# Interface edits in a minibinder against ribose-5-phosphate isomerase B

The site on actinomycete ribose-5-phosphate isomerase B poses a mixed chemical problem. Exposed nonpolar side chains lie among lysines, glutamates and an arginine, beside a glycine-rich loop that offers mostly backbone. A binder has to cover the nonpolar surface while leaving the polar groups in contact with water or a suitable partner.

Target sequence: MKIAIGSDSSGHGLKDAVIAHLQESGHEVIDVGWDGAGEAEYSAHYAKQVAHLIRDEAADRGVLICGTGIGISISANKVRGIRAAVCSEPFTAKHTREHNGSQIIAFGAFVVAPEMAFAITDAFLGAEFKGGIYQERFEIIAGIEAEEARV

Starting binder, 92 residues: QTYQQRQAEAYKKFVEEQEEFSEKHASSDEEAQELLAKAKESLAALQAVKDSEDEAEFKAAEKEINKAGRALEYYVENNYMWEIIYDSYDNN

Predicted structure:
Amino acid sequence: MKIAIGSDSSGHGLKDAVIAHLQESGHEVIDVGWDGAGEAEYSAHYAKQVAHLIRDEAADRGVLICGTGIGISISANKVRGIRAAVCSEPFTAKHTREHNGSQIIAFGAFVVAPEMAFAITDAFLGAEFKGGIYQERFEIIAGIEAEEARV
Amino acid sequence: QTYQQRQAEAYKKFVEEQEEFSEKHASSDEEAQELLAKAKESLAALQAVKDSEDEAEFKAAEKEINKAGRALEYYVENNYMWEIIYDSYDNN
Repeated sequence: MKIAIGSDSSGHGLKDAVIAHLQESGHEVIDVGWDGAGEAEYSAHYAKQVAHLIRDEAADRGVLICGTGIGISISANKVRGIRAAVCSEPFTAKHTREHNGSQIIAFGAFVVAPEMAFAITDAFLGAEFKGGIYQERFEIIAGIEAEEARV
Repeated sequence: QTYQQRQAEAYKKFVEEQEEFSEKHASSDEEAQELLAKAKESLAALQAVKDSEDEAEFKAAEKEINKAGRALEYYVENNYMWEIIYDSYDNN
């Protein structure tokens, strides 16, 4: 699977660990940075790059990391058609993919240890949107986005 | 496989998962069993029309299984959330 990943400076160390884990699991990783060199951009910069890769079908799923995961997730959700969720344990990571069709998960380097980040990521990547009863729910959320775009 | 066939398969998997969950955790819960039975009945109606060229016929059956499925899911979530969470850890 092609996985786009990004972080601000707070998430950089955890991002590198997650990249290694993903590569050991056989995934192709697209790292949008921060690469640890020079001055880091704001977290929203990396969120937008990951979200665009997903929107443009250049990556299958995304992972975003900052101090808490919150701001970087909010930023990604501003990109049309993108669903990002903050997950601090594997139940919500599986759930958000299966029920909401989320394409991006986020978590915080101050909140989760590397082993938990691996479990979160594995649960997310091992899950698929279920359709069926969740399809209408998915479409209601998409409808809100479409309505707001006309305002 | 058509959109209708994919959706019919997704509803079938949902009902199968709910039945398995209910057998494990809610076998003596009369309300859960009644809601499951309604979902199974609505699923059978949807399966009967999954290959229909009449899109409105499929949509009507889909509306009914969606209603029954949501009622079942809401009941199960409100009464068995801890069992749902604990079962999720068996895959990790």

All structures and binding effects described here are computed, not measured.

The starting binder uses helices 1 and 3. On helix 1, Q7 and Y11 hydrogen-bond to the backbone of target G132, Y11 and F14 rest against target I133, and E17 forms a salt bridge with target K130. On helix 3, E73 engages target I133, Y134 and R137, I84 and I85 cover target F91, and Y89 lies against target P90. This design is the first lead, and each candidate is built on the current lead.

## N91L

Compared with the current lead, the binder carrying N91L shows essentially no change in predicted affinity. N91, at the end of helix 3, only grazes target K94, and leucine finds no lasting partner. Binder Y89 gains contact with target F91 to no clear benefit, and the edit is dropped.

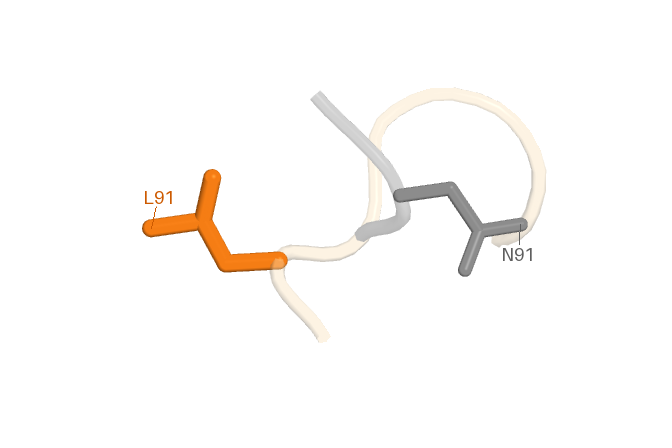
N91L, with the old binder overlaid on the new pose, the old side chain gray and the new one orange; target residues, blue in other close-ups, are too distant to appear. Here and below, any dashes link polar atoms that lie close in one sampled model; the description keeps to bonds found in a majority of the models.

## G69I+S88F

G69I+S88F pushes predicted binding downward. On helix 3, G69 originally brushes target I133, and S88 brushes target F91. With both enlarged, the binder cannot be placed reliably on the target, and this candidate does not show which edit is responsible. Neither is kept.

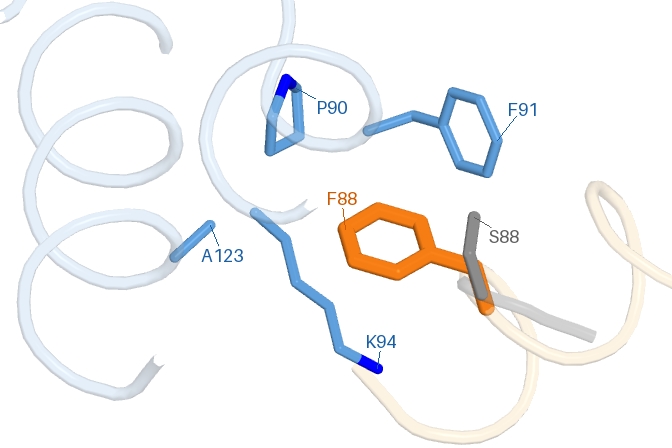
S88F with target P90, F91, K94 and A123.

## F14Y+Y89D

The computed verdict on F14Y+Y89D is weaker binding. In the current lead, the F14 ring meets target I133 and the Y89 ring meets target P90. Both edits add polarity at nonpolar contacts, a plausible cost, although there is no dependable model of the new complex to confirm it. The pair is discarded.

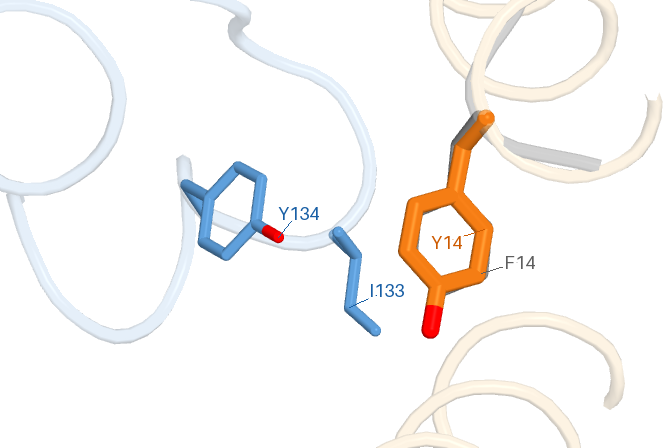
F14Y with target I133 and Y134.

## R70N+Y74S

Relative to the current lead, R70N+Y74S shows a gain in predicted affinity. On helix 3, R70 has only marginal contact with target E136, whereas N70 hydrogen-bonds to target R137. A neutral amide may suit the surroundings of that arginine better than another positive charge. Position 74 has no stable target contact in either form, but its contribution cannot be separated. Both edits are carried forward.

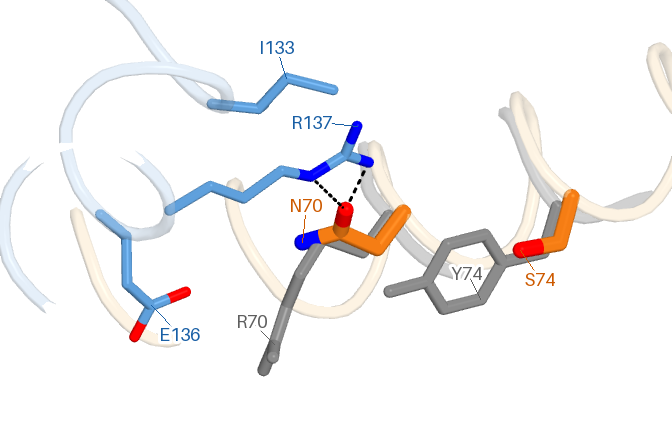
R70N+Y74S with target I133, E136 and R137.

## E41A

E41A leaves predicted binding about where it is. Neither glutamate nor alanine at this helix 2 position engages the target, so the charge appears dispensable. The current lead stays.

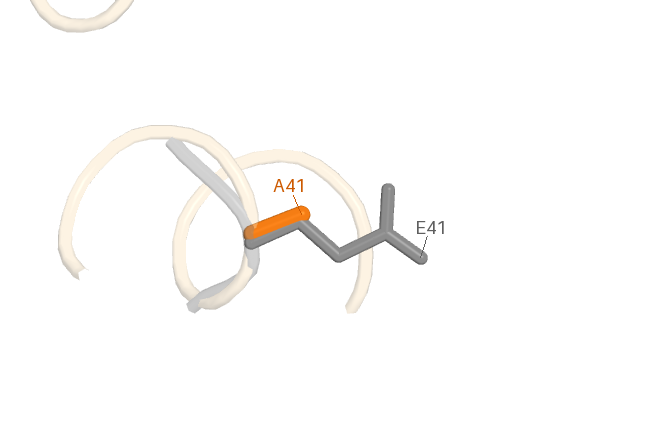
E41A, with no target residue near enough to draw.

## Y3K+G69L

For Y3K+G69L, the verdict is much weaker predicted binding. Y3 on helix 1 lightly touches target Q135 and E139, G69 sits close to target I133, and the edited binder has no reliable placement. Both candidates with a bulky residue at 69 lose ground, suggesting little room there, though neither isolates that change. The edits are rejected.

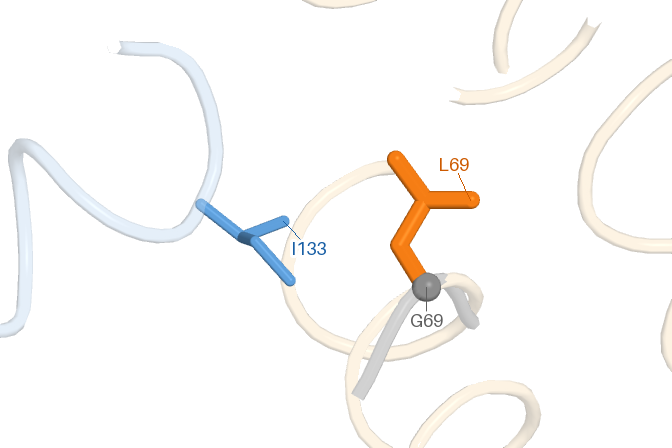
G69L with target I133.

## F14Y

Against the current lead, F14Y alone shows a loss of predicted affinity. Either ring rests on target I133, so the contacts do not explain the loss. The added hydroxyl may be costly to shield from water, which could also contribute to the earlier F14Y+Y89D result. F14 is retained.

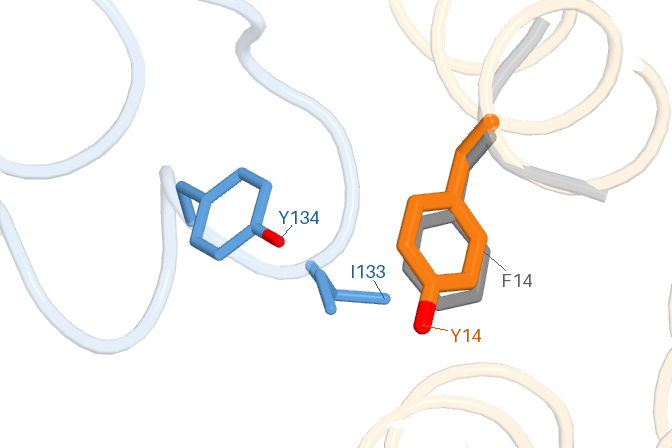
F14Y beside target I133 and Y134.

## I84V

I84V moves predicted binding in neither direction. Isoleucine sits against target F91, while valine, one carbon smaller, scarcely reaches it. A looser nonpolar contact seems tolerable here, but the current lead keeps I84.

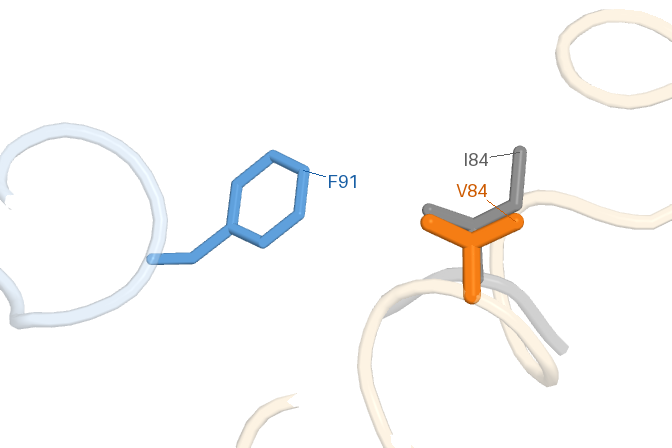
I84V with target F91.

## S88F

The computed verdict on S88F alone is improved binding. Serine only skims target F91, whereas phenylalanine lies against target P90, F91 and K94. The proline ring, aromatic ring and lysine methylenes probably provide a good nonpolar seat. This result also points to G69I as the likely liability in G69I+S88F, although that pair starts from an earlier lead. S88F is carried forward.

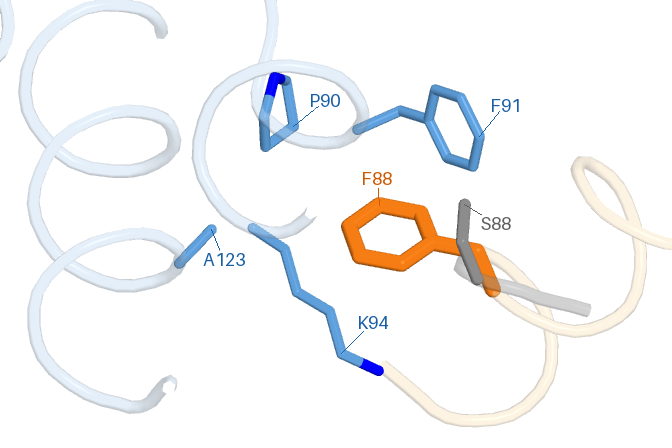
S88F beside target P90, F91, K94 and A123.

## L46V

Compared with the current lead, the binder carrying L46V gains predicted affinity. Neither residue at this helix 2 position makes a lasting target contact, and binder E73 loses its packing against target I133. The contacts do not account for the gain, though a shift in the binder's own helix packing is possible. L46V is kept.

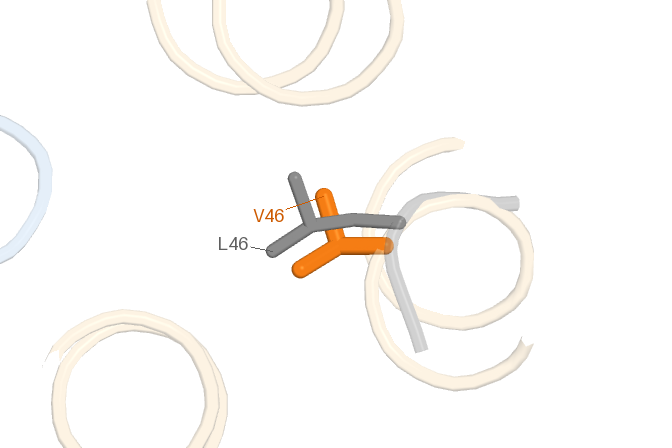
L46V, with no target residue close enough to show.

## E73D

E73D leaves predicted binding level. The shorter acid preserves the hydrogen bond to target Y134 and the salt bridge to target R137, while its packing moves from Y134 to I133. The carboxylate may therefore matter more than side-chain length. E73 remains.

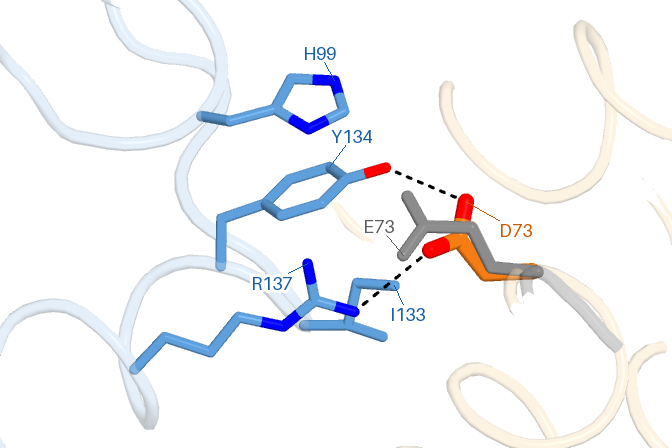
E73D with target H99, I133, Y134 and R137.

## Q7M

For Q7M, the verdict is weaker modelled binding. Methionine contacts target G132 and Q135 but cannot reproduce glutamine's hydrogen bond to the G132 backbone. Losing that bond probably outweighs the added packing, including renewed contact between binder E73 and target I133. Q7 stays.

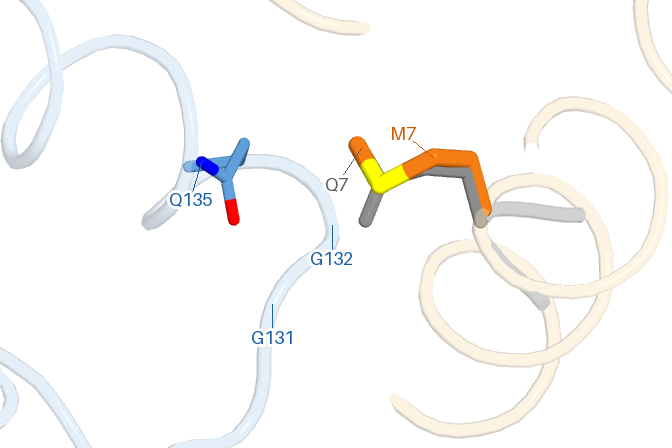
Q7M with target G131, G132 and Q135.

## I84E+F88L

Relative to the current lead, I84E+F88L shows a large loss of predicted affinity. E84 gives up isoleucine's contact with target F91, and L88 holds target F91 and K94 but no longer reaches P90. Reduced coverage and a new charge near this nonpolar patch may both contribute. Neither edit is kept.

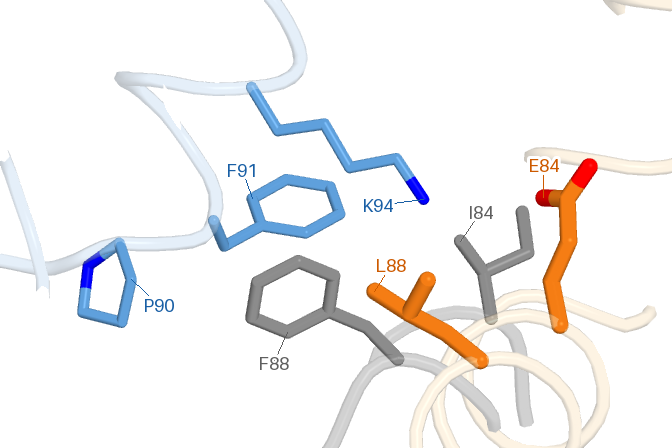
I84E+F88L with target P90, F91 and K94.

## Y11Q

Y11Q pushes predicted binding down. In the current lead, tyrosine spans target G132 and I133, while glutamine reaches only G132. Binder A10 also loses contact with target G131, although binder F14 picks up target Y134. The broad ring appears to cover this stretch better, and Y11 is retained.

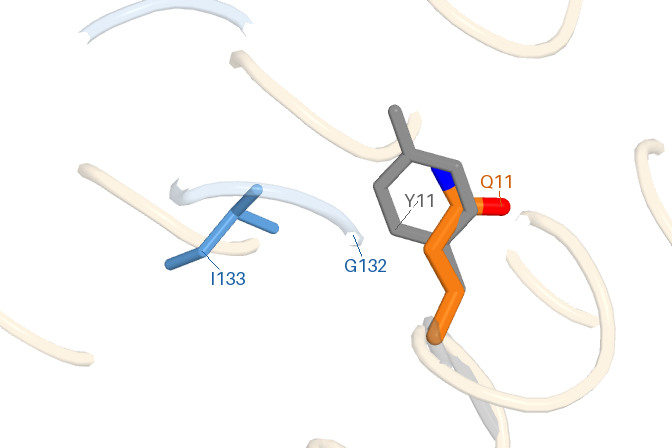
Y11Q with target G132 and I133.

## N91S

The computed verdict on N91S is steady binding. Neither side chain holds a target contact, which, together with N91L, suggests a permissive position near the binder's C-terminus. The edit is not adopted.

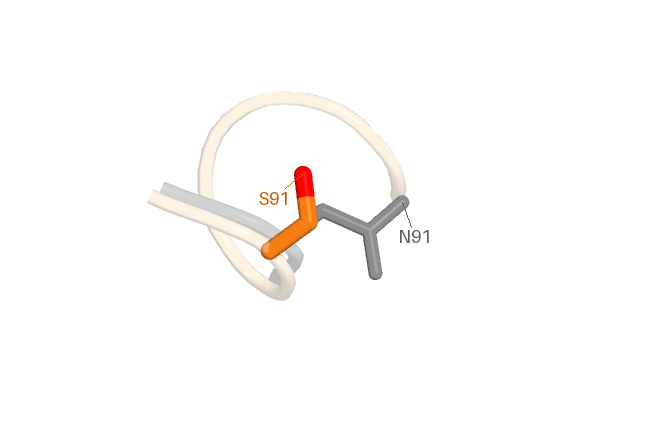
N91S, with no target residue within drawing range.

## Q47E

Against the current lead, Q47E shows no appreciable change in predicted affinity. Neither the amide nor the acid engages the target from helix 2, so the added charge probably has little influence. Q47 stays.

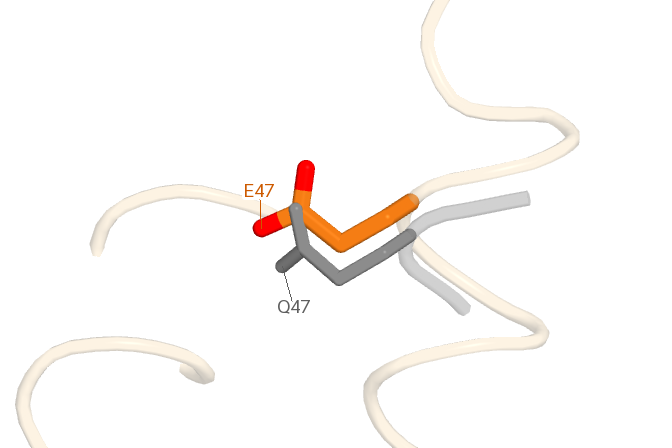
Q47E, with no target residue near enough to appear.

## N66L

N66L drives predicted binding downward. N66 on helix 3 lightly touches target G132, I133 and E136, while leucine presses against I133 and E136. Binder E73 and Y89 also gain contact with target I133 and F91, respectively. The extra packing does not explain the loss; one possibility is that leucine screens the E136 carboxylate from water without offering a polar partner. N66 is kept.

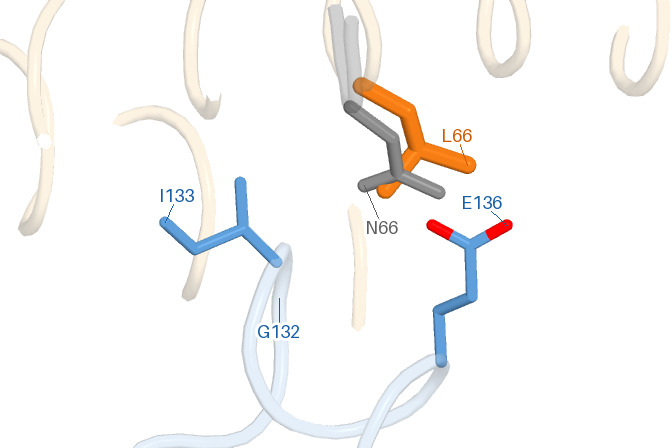
N66L with target G132, I133 and E136.

## F88W

For F88W, the verdict is little change in modelled binding. Tryptophan keeps the contacts with target P90, F91 and K94 and extends to A123, while binder E73 and Y89 again pick up target I133 and F91. Phenylalanine may already capture most of what this patch offers, and F88 remains.

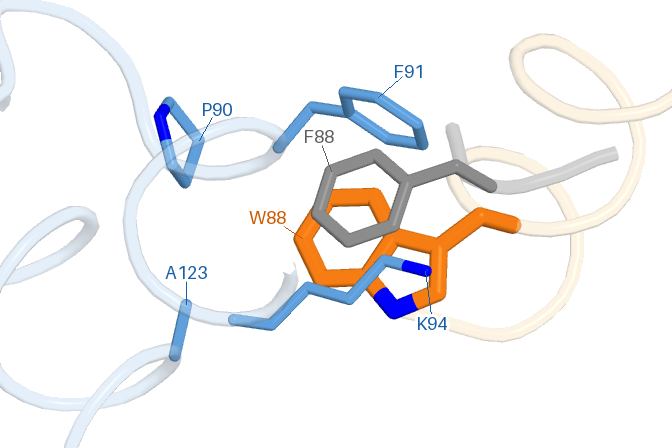
F88W with target P90, F91, K94 and A123.

## L46V+R70N+Y74S+S88F

The best design overall carries L46V+R70N+Y74S+S88F. It is predicted to bind far better than the starting binder, and its interface is modelled with confidence.

Final sequence: QTYQQRQAEAYKKFVEEQEEFSEKHASSDEEAQELLAKAKESLAAVQAVKDSEDEAEFKAAEKEINKAGNALESYVENNYMWEIIYDFYDNN

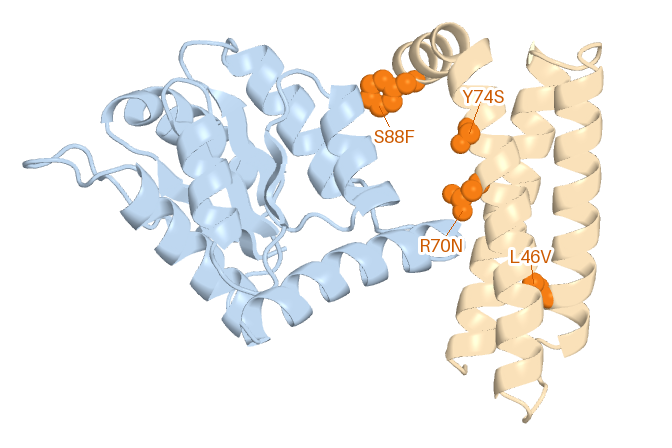
The final complex, with the target pale blue, the binder pale orange and the side chains changed by L46V+R70N+Y74S+S88F as orange spheres.

## What the target wants from a binder

At target P90, F91 and K94, the predictions favor an aromatic residue at binder position 88, with phenylalanine and tryptophan about equal. Isoleucine or valine at 84 and the Y89 ring complete this part of the interface.

Along target K130 to Q135, they favor a hydrogen-bonding amide at binder position 7, tyrosine at 11 and phenylalanine at 14, with A10 against target G131 and E17 paired with target K130. Target Y134 and R137 are served by either acid at binder position 73. Binder N70 also bonds to R137, although its benefit is seen only together with S74. Away from the interface, valine is favored over leucine at 46 for reasons the contacts leave open, while the edits at 41, 47 and 91 matter little.

The predictions disfavor an added hydroxyl at binder position 14, glutamine in place of the ring at 11, and nonpolar replacements for Q7 or N66. Paired edits also caution against bulk at 69 and acids at 84 or 89. More packing alone does not ensure stronger predicted binding: the side chain's chemistry has to suit the surface it covers.